Biochemist: The target is a DUF2007 domain-containing protein from Alphaproteobacteria: MFVKLIFKSNNLVEISWVKHILDSNDIEFFVLDELMSINEGNISAIPVRILVKDNFMDKAKKLLSDELKKL

The starting nanobody, numbered sequentially, is: QVQLVESGGGSVQAGGSLRLSCAASGSTIRLRLMGWFRQAPGKEREGVAALDTLDGTTYYADSVKGRFTVSLDNAKNTVYLQMNSLKPEDTALYYCAAGLVGTRLLRPNSPGVYWGQGTQVTVSA

Modelled complex:
């Protein structure tokens, strides 16, 4: 089983919305470095990353594009 | 079906305060995540603040943390953004957004995230 990066951000609001969209559509996802990204005093330049299984990439990309459209 | 109506935008000098309101109406029982995004001219839309209606958890962009506060009035289905110590870089069109629990609920054409039309905030130096 392979997982792929679908979204990354240092903005926790955006992370919360992507997690919500995936969860509400029953797409399993994995989050990396969430705790490390909020670590005070120790700089983490690594954004929070959300990954999905390879077979959900197309569905997840379309879903995020549809629900998080720019203006 | 959910409708979001923002209000409270306007012009203010740097250091000032504004309070944005977003009233949700319609089928609001499934609203889970409510929040605010903003878009300045020539920039991508960015998250500002969000609130999880189930447990009250809040999230903030680093650029506004300590200055902005998101809150919810459950009785009115209204989310607020209190913006203090405003800076010129806060100038943007501010959008309210609401996320539903599950999209399988009712209709094939129902969105999982609802957006308001936006309210302008302008902060002059």
């Amino acid at each position: 089983m392979f997982v792929k990066l679908i979204f990354k951000s240092n903005n926790l609001v955006e992370i919360s919305w992507v997690k919500h969209i995936l969860d509400s559509n029953d797409i399993e996802f994995f989050v990396l470095d969430e705790l490390m990204s909020i670590n005070e005093g120790n700089i983490s330049a690594i954004p929070v990353r959300i990954l999905v299984k390879d077979n959900f990439m197309d569905k997840a990309k379309k879903l995020l594009s549809d629900e998080l459209k720019k203006l | 079906q959910v409708q979001l109506v923002e209000s409270g935008g306007g012009s203010v000098q740097a250091g000032g305060s504004l309070r944005l309101s977003c009233a949700a109406s319609g089928s609001t029982i499934r609203l889970r995540l409510m929040g605010w995004f903003r878009q300045a001219p020539g920039k991508e839309r960015e998250g500002v603040a969000a609130l999880d209606t189930l447990d009250g958890t809040t999230y903030y962009a680093d650029s506004v943390k300590g200055r902005f506060t998101v809150s919810l009035d459950n009785a009115k289905n209204t989310v607020y953004l209190q913006m203090n110590s405003l800076k010129p870089e806060d100038t943007a069109l501010y959008y309210c957004a609401a996320g539903l629990v599950g999209t399988r609920l009712l209709r094939p054409n129902s969105p999982g995230v609802y957006w308001g039309q936006g309210t302008q905030v302008t902060v002059s130096a």

Structural biologist: Every structure and binding outcome here is a computed prediction, with nothing measured in an assay.

Biochemist: How would you characterise the impact of Arg32→Ile/Met34→Leu/Tyr59→Ile on the bound state?

Structural biologist: It is predicted to be greatly destabilised, so the starting design remains the parent. Originally, CDR1's Arg32 rests against target His20, Met34 grazes target Trp17, and CDR2's Tyr59 covers target Leu12, Val13 and Ser16. Isoleucine may cover less than that ring, but no reliable pose emerges, and the swaps cannot be separated.

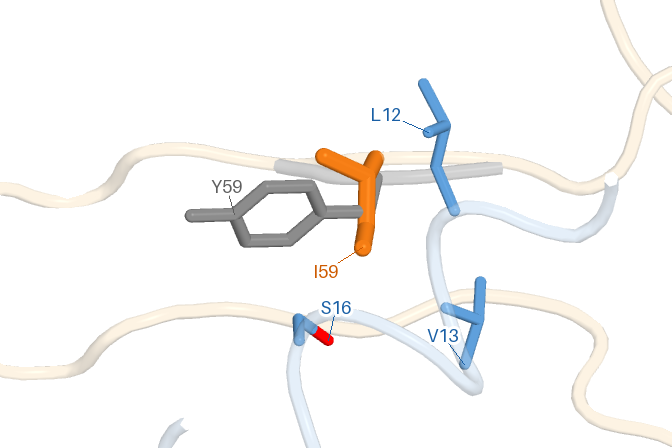
Tyr59→Ile overlaid on the parent's pose near target Leu12, Val13 and Ser16, with the old side chain gray, the new orange and target residues blue. Each close-up shows one of several predicted models, with close polar atoms joined by dashes; the text counts only contacts that most of the models share.

Biochemist: Is Gly35→Lys/Ala98→Trp/Leu100→Thr something I'd regret ordering, binding-wise?

Structural biologist: Probably; predicted binding gets much worse. Gly35 in CDR1 and Ala98 in CDR3 skim target Trp17, while Leu100's backbone hydrogen-bonds to target His20. This design cannot be placed with confidence, perhaps because large side chains crowd spots that held tiny ones.

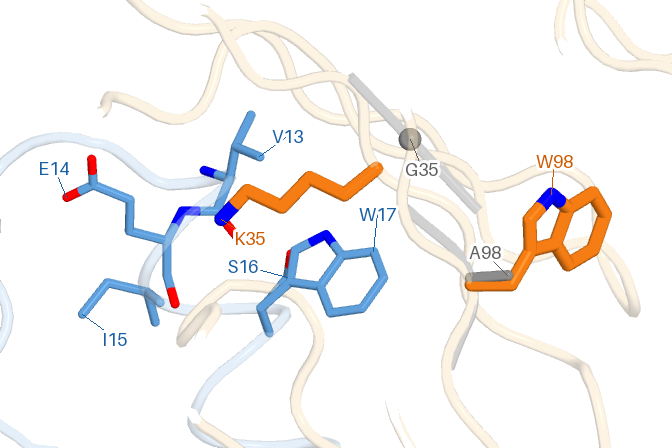
Gly35→Lys/Ala98→Trp overlaid on the parent's pose near target Val13, Ser16 and Trp17.

Biochemist: Is Met34→Asp/Gly102→His an upgrade over the parent?

Structural biologist: No, it's a steep predicted downgrade. Met34 and CDR3's Gly102 only brush target Trp17 and Ser24, respectively, which hardly explains why the pose becomes uncertain. Position 34 usually faces a nanobody's core, where a charge could be disruptive.

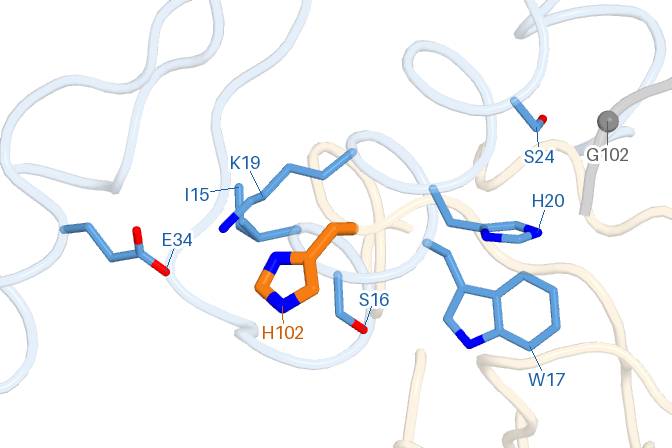
Gly102→His overlaid on the parent's pose near target His20 and Ser24.

Biochemist: Explain what Leu33→Pro/Tyr59→Phe/Ala97→Ile does to binding.

Structural biologist: It severely impairs predicted binding, leaving no trustworthy pose. In the parent, CDR1's Leu33 lies against target Ser16, Trp17 and His20, and CDR3's Ala97 meets that same tryptophan. Proline restricts the backbone, isoleucine adds bulk, and phenylalanine removes Tyr59's hydroxyl; any could contribute.

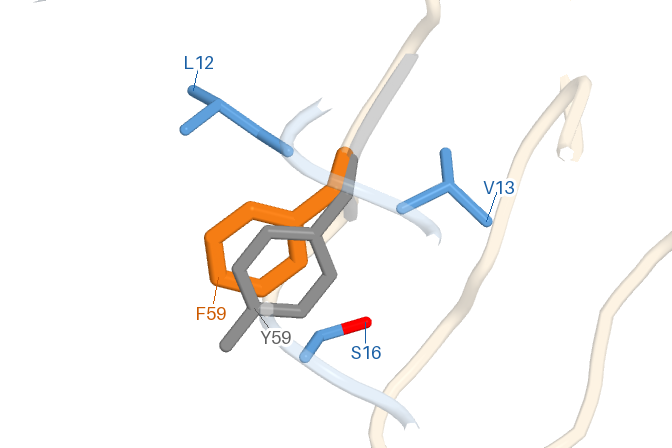
Tyr59→Phe overlaid on the parent's pose near target Leu12, Val13 and Ser16.

Biochemist: Would Gly99→Phe/Asn109→Asp hurt how this binder sticks?

Structural biologist: No, it should help, and this design becomes the parent. Both swaps are in CDR3. Gly99 hardly reaches target Trp17 and His20, whereas phenylalanine nestles against those rings plus Ile21 and Ser24. Position 109 has no stable contact either way. Backbone hydrogen bonds from Leu100 to target His20 and Gly112 to target Glu67 disappear. Burying an aromatic ring plausibly outweighs that, though neither swap is tested alone.

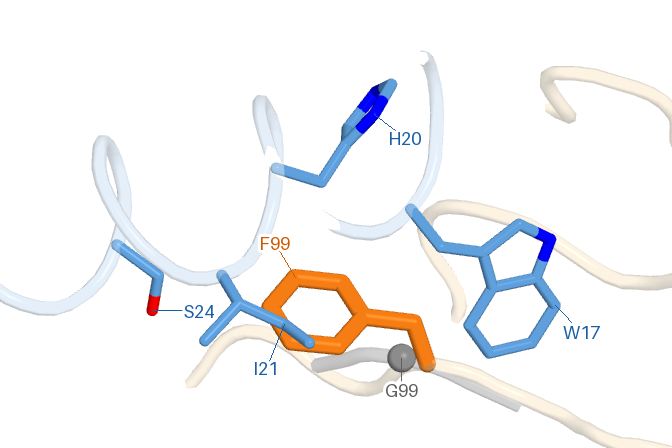
Gly99→Phe beside target Trp17, His20, Ile21 and Ser24.

Biochemist: Good or bad for binding: Ala97→Val/Phe99→Trp?

Structural biologist: Very bad, by prediction. Ala97 and Phe99 both already touch target Trp17, and enlarging them together leaves no dependable pose. The space around that ring may be too tight for the extra bulk.

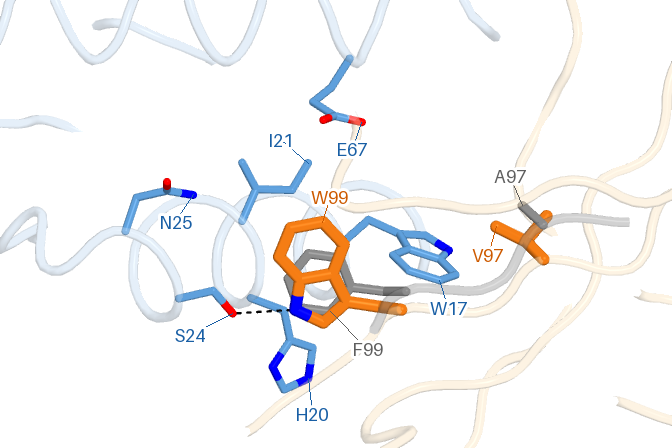
Ala97→Val/Phe99→Trp near target Trp17, His20, Ile21 and Ser24.

Biochemist: How does Gly35→Glu/Asp52→Tyr/Phe99→Ser affect the bound state?

Structural biologist: It is strongly destabilised in the prediction, with no settled placement. Gly35 lightly touches target Trp17, as CDR2's Asp52 does target His20. Both grow considerably, while serine gives up Phe99's broad nonpolar surface. Crowding and lost packing are both plausible causes.

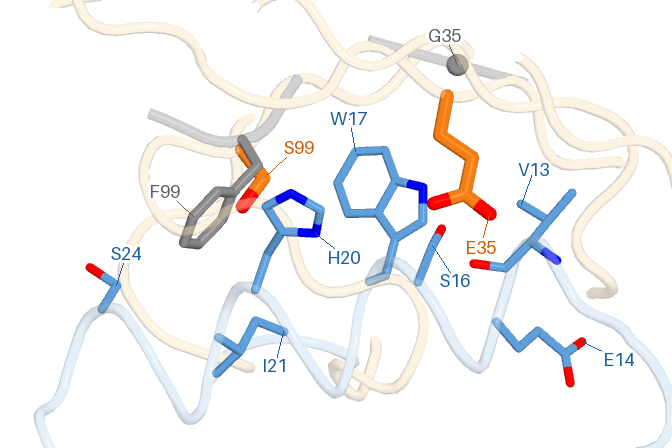
Gly35→Glu/Phe99→Ser overlaid on the parent's pose near target Trp17, His20 and Ile21.

Biochemist: Would I regret ordering Ala50→Tyr?

Structural biologist: Probably; binding is expected to be far worse. Ala50 in CDR2 sits just within reach of target Val13 and Trp17. Tyrosine alone is enough to make the pose unreliable, suggesting room for a methyl group but not a ring.

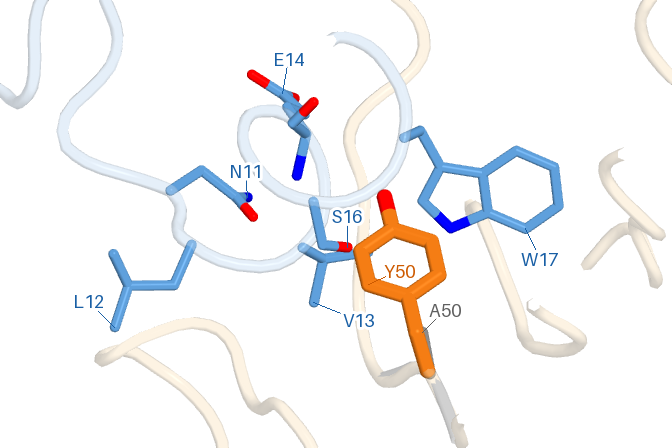
Ala50→Tyr overlaid on the parent's pose near target Val13 and Trp17.

Biochemist: Is Gly112→Lys an upgrade for binding?

Structural biologist: Yes, it's a predicted upgrade, and the new parent. This CDR3 position only grazes target Glu67, before and after. Elsewhere, Ala50 settles against target Trp17 and framework Trp115 against target Leu68, while framework Arg45 loses its hydrogen bond to Leu68's backbone. Lysine may complement the glutamate's charge or stiffen the loop, but no salt bridge appears, so the cause is unclear.

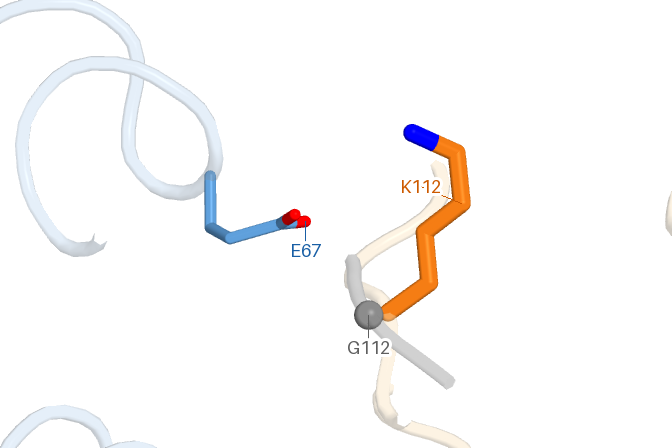
Gly112→Lys beside target Glu67.

Biochemist: What does Leu33→Lys/Phe99→Gly do to binding?

Structural biologist: It sharply impairs predicted binding. Lysine keeps leucine's contacts with target Trp17 and His20 but brings a charge to them. Glycine merely skims those rings and gives up target Ile21 and Ser24, and Ala50 slips off Trp17. The patch probably ends up less well covered.

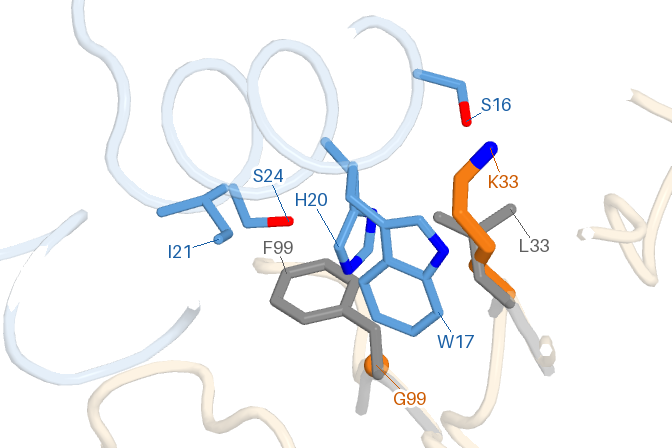
Leu33→Lys/Phe99→Gly near target Trp17, His20, Ile21 and Ser24.

Biochemist: Would Phe99→Gly/Pro108→Asp hurt binding?

Structural biologist: Yes, it's predicted to hurt. Phe99's packing again goes, while CDR3 position 108 has no lasting target contact in either form. Ala50 leaves target Trp17, and Pro111 leaves target Ser24. Leu33 gains target Ser16, and backbone hydrogen bonds return from Leu100 to target His20 and position 112 to target Glu67, yet these apparently don't compensate. The milder loss hints that Lys33 added to the previous design's penalty, though Asp108 muddies the comparison.

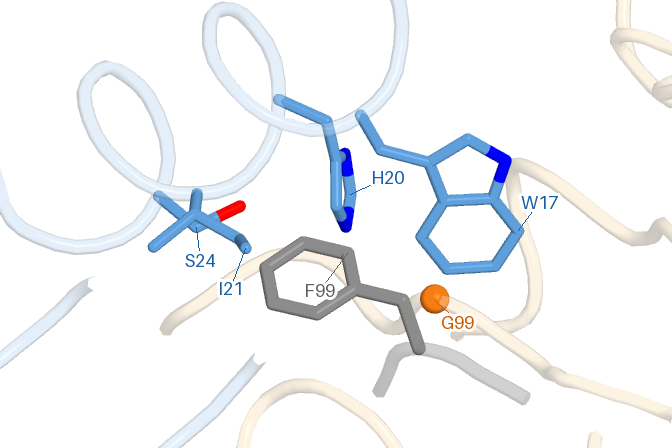
Phe99→Gly beside target Trp17, His20, Ile21 and Ser24.

Biochemist: Good or bad for binding: Leu33→Lys/Phe99→Gly/Leu100→Asn?

Structural biologist: Very bad in the prediction, with no convincing pose. Leu100 has no persistent target contact in the parent. The other swaps again replace the nonpolar side chains covering target Trp17 and His20, and asparagine brings no rescue.

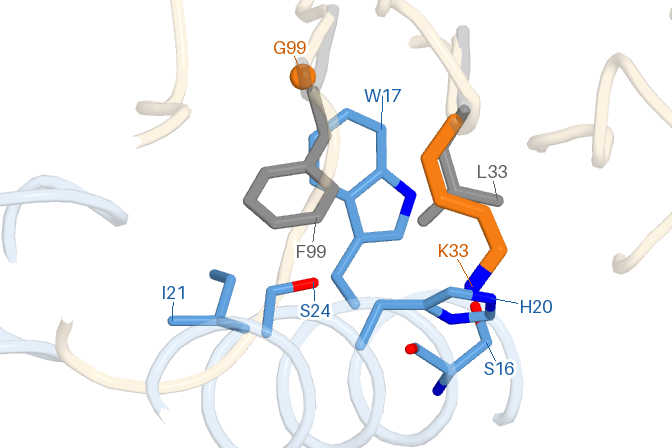
Leu33→Lys/Phe99→Gly overlaid on the parent's pose near target Trp17 and His20.

Biochemist: How would you characterise the bound state with Asp52→Glu/Leu100→Asn/Thr103→Ser?

Structural biologist: It is predicted to be stabilised, making this the parent. Asp52 scarcely reaches target His20; glutamate, one methylene longer, lies against it and forms a hydrogen bond. Leu33 gains target Ser16, while Arg32 leaves His20. CDR3 positions 100 and 103 have no steady target contact before or after, so glutamate's reach is the likeliest explanation, though it isn't isolated.

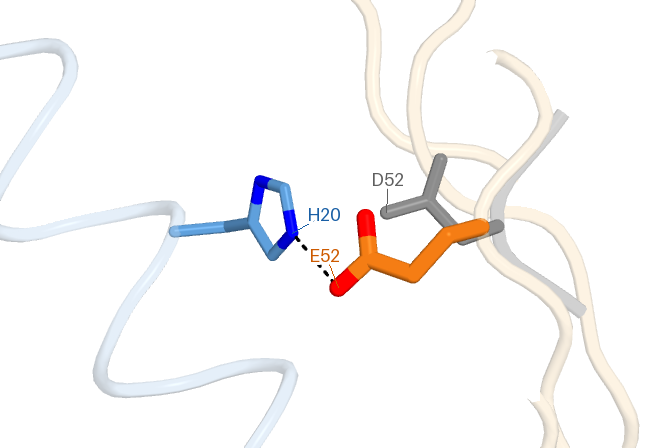
Asp52→Glu beside target His20.

Biochemist: Is Val113→Trp something I'd regret ordering?

Structural biologist: Probably; modelled binding falls a long way. CDR3's Val113 fits against target Trp17, Ile21 and Glu67, with a backbone hydrogen bond to the glutamate. Tryptophan keeps Trp17 and Ile21 but loses Glu67 entirely, even as framework Phe37 and Ala50 gain target Val13. Its bulk may push the backbone out of bonding range.

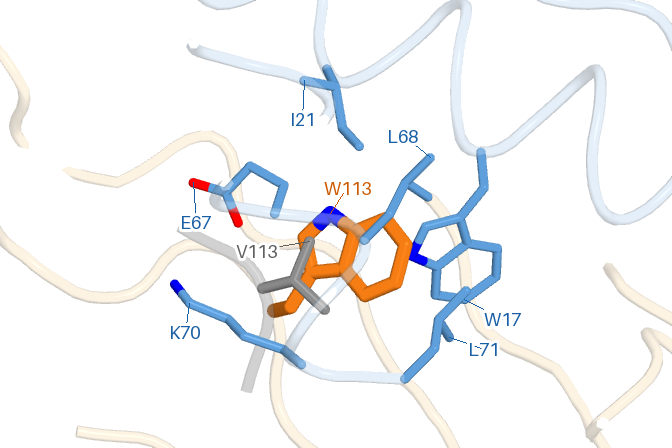
Val113→Trp near target Trp17, Ile21 and Glu67.

Biochemist: Is Leu33→Glu an upgrade over the parent?

Structural biologist: No, it's a predicted downgrade. Leucine packs against target Ser16, Trp17 and His20; glutamate hydrogen-bonds to them and still lies against the rings. Phe37 and Ala50 gain target Val13, while Phe37 loses target Leu71. The new bonds may not repay the cost of stripping water from a charged group.

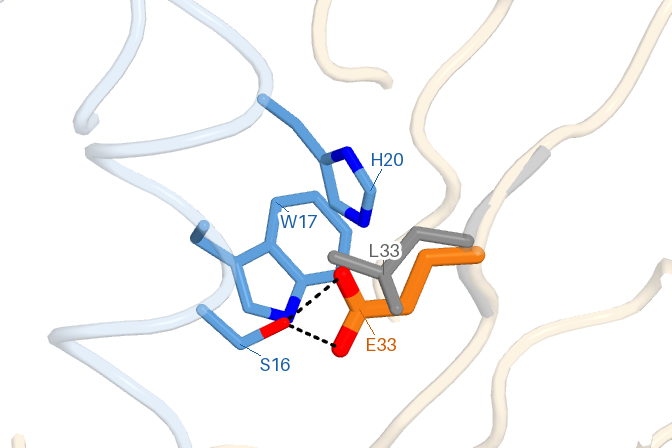
Leu33→Glu beside target Ser16, Trp17 and His20.

Biochemist: Explain what Leu33→Arg does to binding.

Structural biologist: It greatly impairs predicted binding. Arginine keeps leucine's partners and adds hydrogen bonds to target Ser16 and His20, but the pose shifts and Glu52 stops packing against His20. Since either charge does worse here, the site seems to prefer a compact, nonpolar side chain.

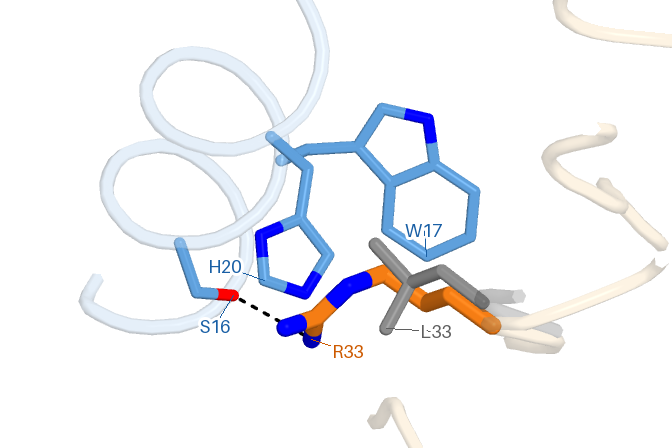
Leu33→Arg beside target Ser16, Trp17 and His20.

Biochemist: Would Pro111→Asp hurt how this binder sticks?

Structural biologist: Yes, it's expected to hurt. CDR3's Pro111 rests on target Ser24 and Asn25, and aspartate keeps only Ser24. Phe37 also loses target Leu71, and Glu52 its packing against target His20. Proline's rigidity may help hold the loop in place.

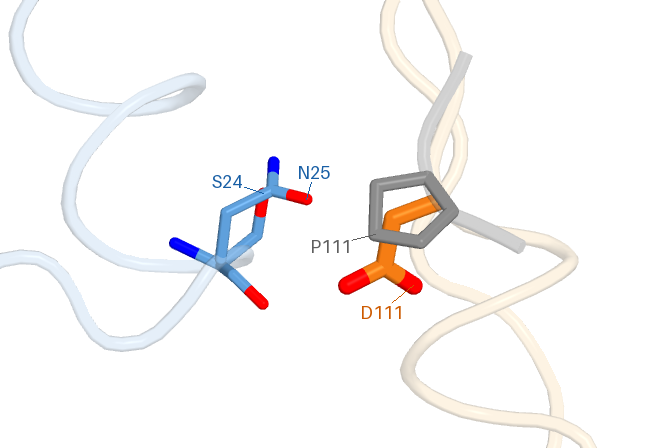
Pro111→Asp beside target Ser24 and Asn25.

Biochemist: Which design is best overall?

Structural biologist: The one carrying Asp52→Glu/Gly99→Phe/Leu100→Asn/Thr103→Ser/Asn109→Asp/Gly112→Lys. It is predicted to bind far better than the starting design, with a confidently modelled interface.

Its sequence is: QVQLVESGGGSVQAGGSLRLSCAASGSTIRLRLMGWFRQAPGKEREGVAALETLDGTTYYADSVKGRFTVSLDNAKNTVYLQMNSLKPEDTALYYCAAFNVGSRLLRPDSPKVYWGQGTQVTVSA

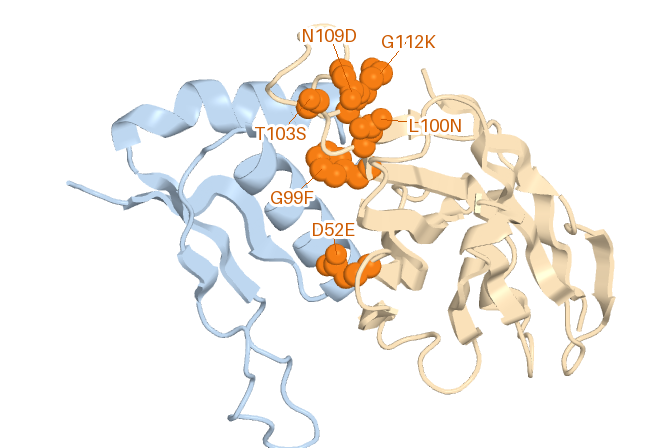
The whole final complex, with the target pale blue, the binder pale orange and side chains that differ from the start as orange spheres.

Biochemist: What does this target want from a binder?

Structural biologist: The predictions favor snug, nonpolar cover for its helical patch of Trp17, His20 and Ile21. The binder supplies leucine at 33, phenylalanine at 99 and valine at 113, supported by Phe37 and a small Ala97. Tyr59 covers target Val13 and Ser16, and Pro111 meets target Ser24 and Asn25.

Around that patch, they favor well-placed polar links: Glu52 to target His20, Arg104's salt bridge to target Asp26, and backbone hydrogen bonds from Gly47 to target Asn11 and Glu14 and from Val113 to target Glu67. Lysine is preferred over glycine at 112.

They disfavor a charge at binder position 33, even one that adds hydrogen bonds, large rings at 50 or 113, and aspartate at 111. Replacing Phe99 or enlarging Gly35 or Ala97 also looks risky, although those swaps only appear alongside others.